Substitutions in a nanobody against a Phenylobacterium SRPBCC protein

The starting design is a 122-residue nanobody that sits on its target, an SRPBCC domain-containing protein from Phenylobacterium sp., mainly through CDR3 and CDR2. Every structure and effect on binding described here is a computed prediction, not a measurement.

Target sequence: MEHRIGVQAPARVVWEVLADLDSWSQWNPLYTKAQGKLAIGGALVLTLQLPDESPETIRPVVTDWTPDSLLHWKLTLAGGLVRSVRYLEIDELAEASCIFANGEIMGGLLGRYVAKRMGRKMYRGFAAMGEALKVRAEARWRAEGGNPTSAS

Starting design: QLQLVESGGGLVQPGGSLRLSCEASGFTFSDYVMGWYRQAPGKQRELVAFIYTDGSPSYADSVKGRFTISRDNAKNTVYLQMNSLRPEDTAIYYCATSKVSELRYVSWRMYWGKGTPVTVSS

Numbering is sequential along each chain and follows no antibody scheme. In the binder's CDR3, Tyr105 lies among hydrophobic target residues, including Leu48, Leu50 and Met122, and hydrogen-bonds to target Glu104. Binder Arg104 pairs with target Glu53, Ser107 hydrogen-bonds to target Glu56, and Trp108 rests on target Ala78, Leu81 and Leu110. CDR2 covers the target's Leu109, Leu110, Arg112 and Tyr113.

Variant 1. Val100Trp/Ser107Pro is predicted to bind far more weakly than the starting design, which remains the running best. Binder Val100 lay against target Tyr113, and Ser107 hydrogen-bonded to target Glu56. The variant cannot be placed reliably, so its contacts are unknown. Tryptophan may be too bulky, and proline has neither a hydroxyl nor a backbone NH to offer the glutamate, so either could be responsible.

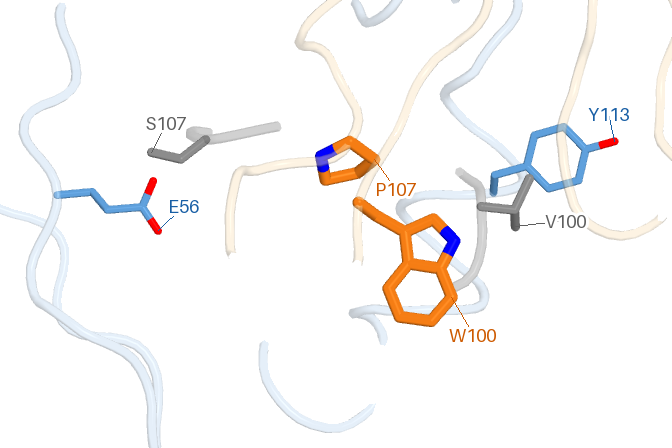
Val100Trp/Ser107Pro is laid onto the earlier pose near target Glu56 and Tyr113, with old side chains gray, new ones orange and target residues blue. Only one of the repeated predictions is pictured each time, with dashes for its possible hydrogen bonds; a bond that most other predictions lack is treated as absent in the text.

Variant 2. Val106Gly/Trp108Ile has higher predicted affinity and becomes the running best. Binder position 106 trades side-chain contact with target Glu56 and Ile58 for a backbone hydrogen bond to Glu56. Ile108 keeps target Leu81 but exchanges Ala78 and Leu110 for Leu77 and Val82, while binder Tyr37 gains a hydrogen bond to the Ala78 backbone. Smaller residues may let the loop settle closer to the target's strands, though neither substitution can be credited alone.

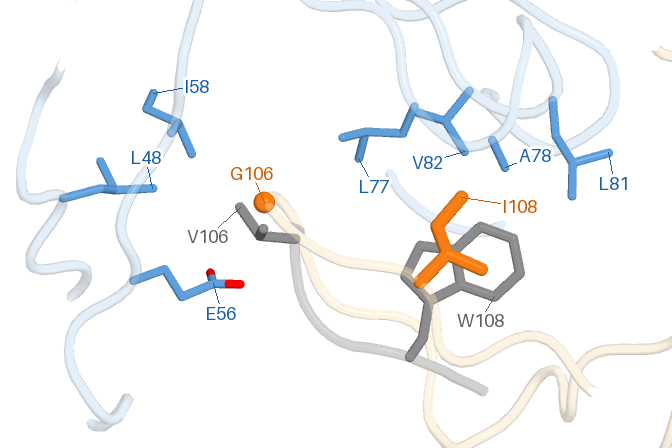
Val106Gly/Trp108Ile is shown with target Glu56, Ile58, Leu77, Ala78, Leu81 and Val82.

Variant 3. Tyr52Phe/Ile108Arg is predicted to impair binding severely and is dropped. No dependable pose emerges. Phenylalanine lacks the hydroxyl with which binder Tyr52 could bond to the backbone of target Leu109, and arginine brings a charge to where Ile108 met target Leu77, Leu81 and Val82. Both are plausible costs.

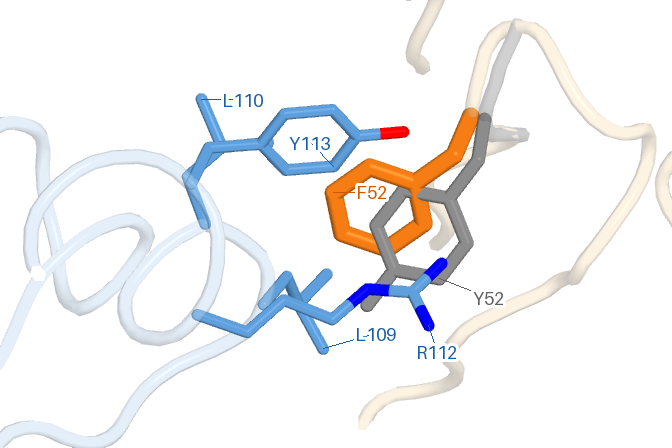
Tyr52Phe is laid onto the earlier pose beside target Leu109, Leu110, Arg112 and Tyr113.

Variant 4. With Ser58Ala/Tyr105Phe, predicted affinity is far lower, and the running best stands. Binder Ser58 touched target Leu109, while Tyr105 combined hydrophobic packing with a hydrogen bond to target Glu104. Phenylalanine keeps the ring but could leave that carboxylate without a partner in greasy surroundings. This is only an inference, since the variant's placement is uncertain and position 58 also loses a hydroxyl.

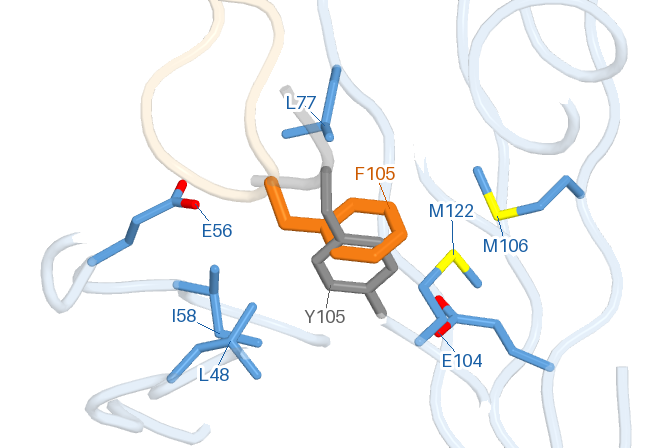
Tyr105Phe is shown among target Leu48, Glu104, Met106 and Met122.

Variant 5. Ile108Met is predicted to bind more weakly, so isoleucine stays. Methionine retains target Leu77, Leu81 and Val82 and also reaches Ala78 and Leu110. However, hydrogen bonds disappear between binder Arg104 and target Ser54, and between binder Gly106 and target Glu56. The longer side chain may gain its packing by shifting the loop away from these polar partners.

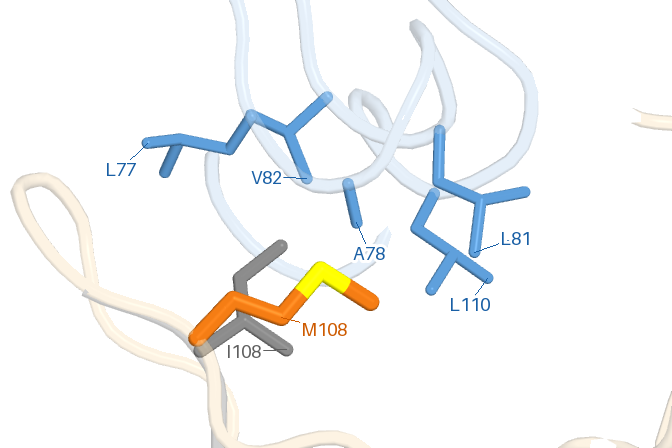
Ile108Met is shown with target Leu77, Ala78, Leu81, Val82 and Leu110.

Variant 6. Met110Leu is predicted to improve binding and is carried forward. The binder's methionine rested on target Ala78 and Leu81, whereas leucine only grazes them. The contacts do not explain the gain, although a shorter, less flexible hydrophobic side chain may be easier to accommodate here.

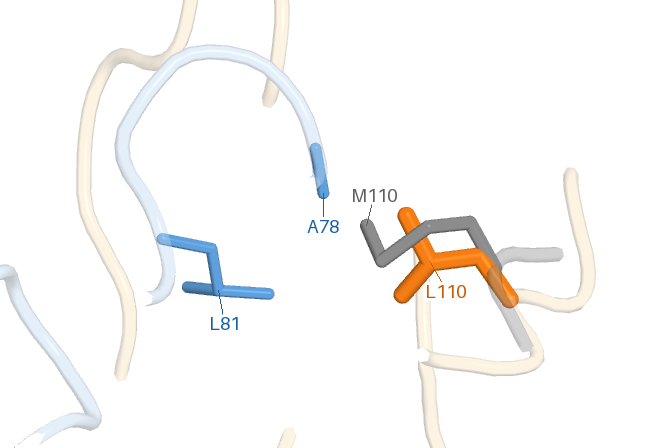
Met110Leu is shown beside target Ala78 and Leu81.

Variant 7. Arg104Gln/Ser107Glu lowers predicted affinity sharply and is set aside. Binder Arg104 formed salt bridges with target Glu53 and Glu56 and hydrogen bonds with Ser54, while binder Ser107 held Glu56 through both backbone and side chain. The variant has no trustworthy pose. Removing a positive charge and adding a negative one beside this acidic stretch probably turns attraction into repulsion.

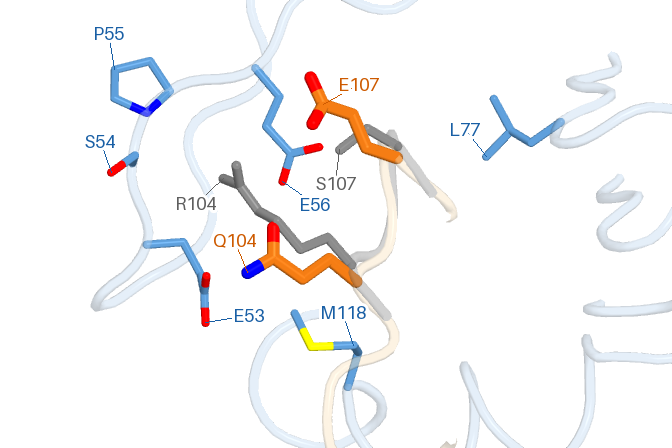
Arg104Gln/Ser107Glu is shown with target Glu53, Ser54, Pro55 and Glu56.

Variant 8. Ser58Leu/Leu110Phe is predicted to bind much more weakly and is not kept. Binder Leu58 reaches target Leu81 as well as Leu109, and Phe110 lies against target Ala78 and Leu81. Meanwhile binder Ile108 loses target Leu81, Leu47 loses target Leu109, and Arg104 loses a hydrogen bond to target Ser54. The larger side chains may crowd the same patch and displace their neighbors.

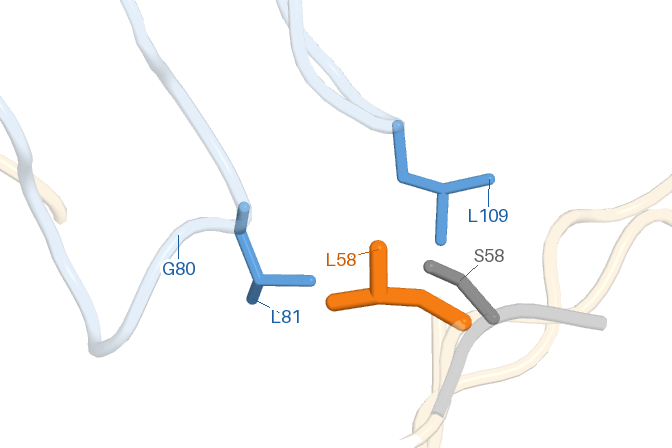
Ser58Leu is shown near target Gly80, Leu81 and Leu109, with the old binder laid onto the new pose.

Variant 9. For Ile108Gly, predicted affinity is far lower, leaving the running best unchanged. Glycine removes the side chain that met target Leu77, Leu81 and Val82, and the complex can no longer be modelled with confidence. Lost hydrophobic packing and a looser loop are both likely contributors.

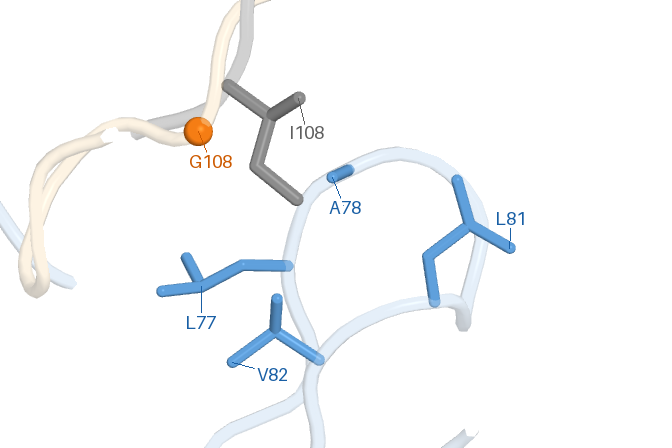
Ile108Gly is shown with target Leu77, Ala78, Leu81 and Val82.

Variant 10. Ser107Trp is predicted to impair binding, so serine is retained. Its backbone and side-chain hydrogen bonds to target Glu56 give way to glancing contact with Glu56 and Leu77, and binder Arg104 loses a hydrogen bond to target Ser54. A small hydroxyl-bearing residue appears to suit this spot better than a large ring.

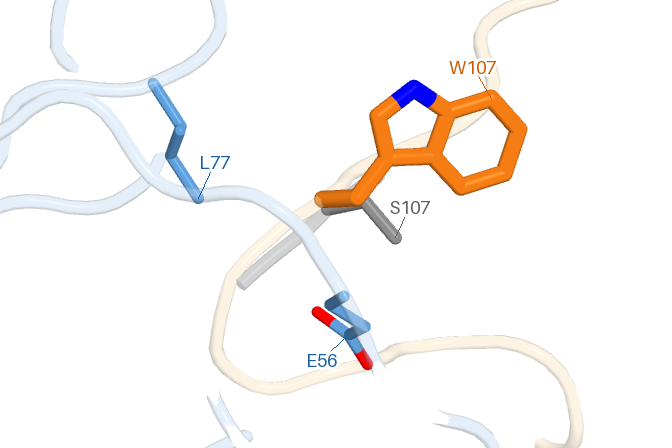
Ser107Trp is shown beside target Glu56 and Leu77.

Variant 11. Leu103Ile/Ile108Val is predicted to bind more tightly and becomes the running best. Binder Leu103 only brushed target Leu110, Val114, Arg117 and Met118, whereas Ile103 makes a backbone hydrogen bond to Arg117. Val108 keeps target Leu77 and gives up Leu81 and Val82. The pair may seat the loop's backbone more favorably, but their contributions cannot be separated.

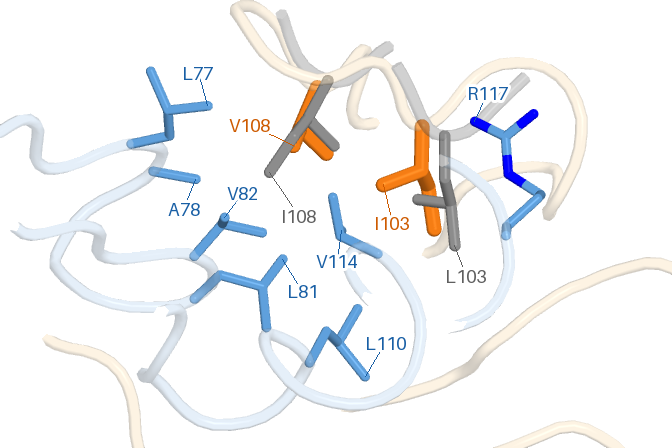
Leu103Ile/Ile108Val is shown with target Leu77, Leu81, Val82, Leu110, Val114 and Arg117.

Variant 12. Ser56Tyr leaves predicted affinity about the same and is not adopted. The binder's serine scarcely reached target Arg112, while tyrosine lies against it. Aromatic rings can pair well with arginine, but this contact may be too peripheral to matter.

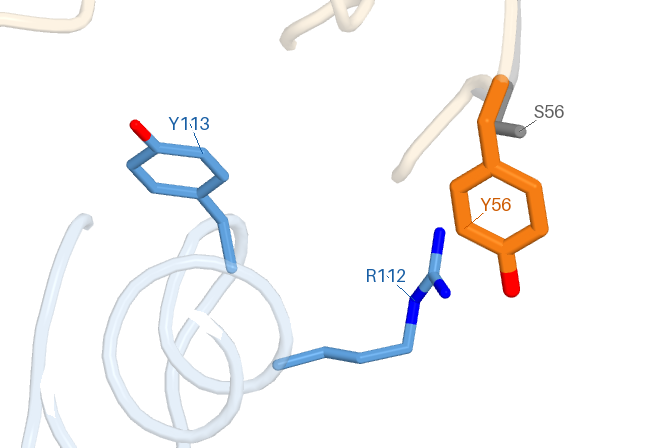
Ser56Tyr is shown near target Arg112 and Tyr113.

Variant 13. Phe50Leu is predicted to impair binding greatly, and phenylalanine stays. Binder Phe50 touched target Leu81, and leucine adds target Leu109 and Leu110. In the binder's framework, however, Tyr37 stops packing against target Ala78 and Leu47 leaves target Gly80. The aromatic ring may support the fit against that target loop in a way the added contacts cannot replace.

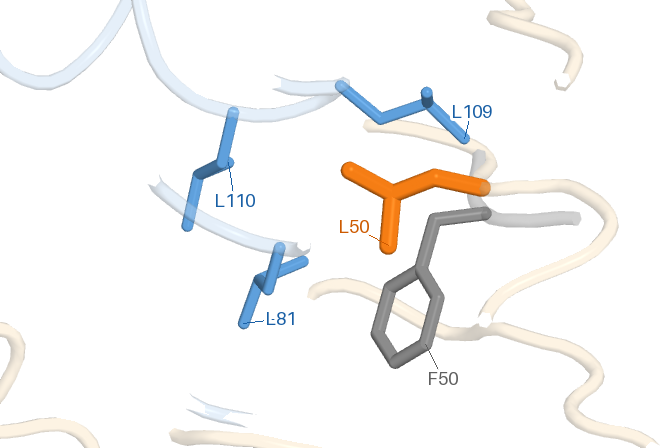
Phe50Leu is shown with target Leu81, Leu109 and Leu110.

Variant 14. Ile103Leu/Gly106Ala has much lower predicted affinity and is discarded. Binder Leu103 keeps the backbone bond to target Arg117 and adds contact with target Leu110, Tyr113 and Val114. Ala106 touches target Glu56 but loses glycine's backbone bond to it, and binder Tyr37 parts from target Ala78. Because earlier running bests tolerated Leu103, the added methyl at 106 is the likelier cause, though it is not tested alone.

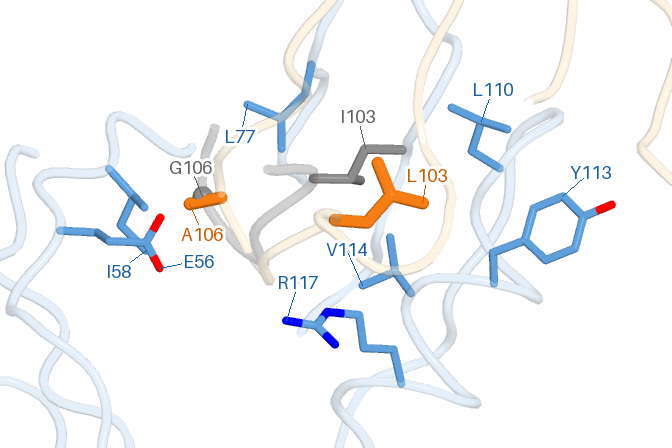
Ile103Leu/Gly106Ala is shown with target Glu56, Ile58, Leu110, Tyr113, Val114 and Arg117.

Variant 15. Val108Trp is predicted to bind far more weakly, so valine remains. Binder Val108 sat against target Leu77, and with tryptophan no reliable arrangement is found. The starting design did accommodate Trp108, which suggests that the loop, with its other substitutions, now sits in a way that leaves too little room for the ring.

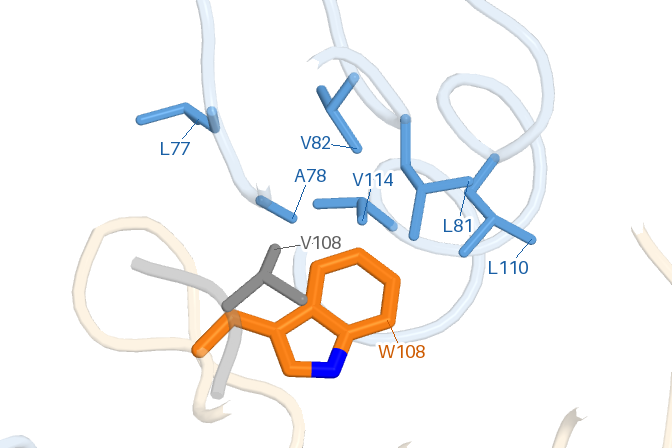
Val108Trp is shown among target Leu77, Ala78, Leu81, Val82, Leu110 and Val114.

The best design overall is variant 11, which carries Leu103Ile/Val106Gly/Trp108Val/Met110Leu relative to the start. Its predicted affinity is far higher than the starting design's, and its interface is modelled with moderate confidence.

Final design: QLQLVESGGGLVQPGGSLRLSCEASGFTFSDYVMGWYRQAPGKQRELVAFIYTDGSPSYADSVKGRFTISRDNAKNTVYLQMNSLRPEDTAIYYCATSKVSEIRYGSVRLYWGKGTPVTVSS

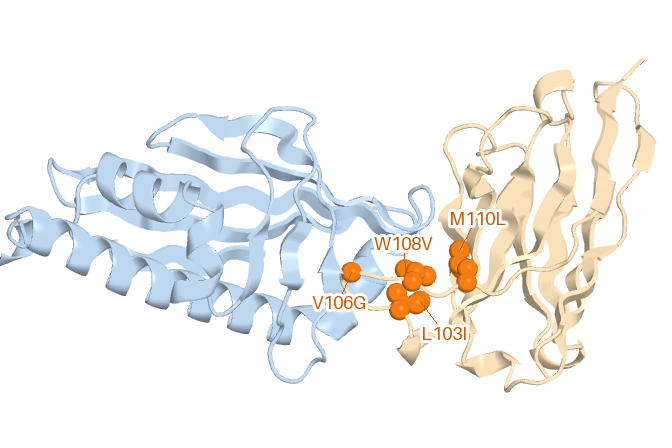
The final complex is shown with the target pale blue, the binder pale orange and the side chains that differ from the start as orange spheres.

The predictions favor a binder whose CDR3 lies close along the target's acidic stretch from Glu53 to Glu56. That means a positive arginine at binder position 104, glycine at 106 for a close backbone approach, and a small hydrogen-bonding serine at 107. Tyrosine at 105 suits a hydrophobic site that also holds target Glu104, and Ile103 adds a backbone bond to target Arg117. Of these preferences, only the one at 107 is tested by a single substitution.

Around target Leu77, Ala78 and Leu81, the predictions favor hydrophobic side chains of matched size: compact, branched valine or isoleucine at binder position 108, leucine at 110 and phenylalanine at 50, supported by framework Tyr37 and Leu47. Binder Tyr52 and Ser58 complete the interface over target Leu109, Leu110 and Tyr113. The changes to avoid are long, bulky or absent side chains at 108, added bulk at 107 and leucine at 50. On the evidence of paired substitutions, the same goes for a side chain at 106, negative charge near the target's glutamates and loss of the interface tyrosines' hydroxyls. Extra hydrophobic contact is not favored when it comes at the cost of the hydrogen bonds along CDR3.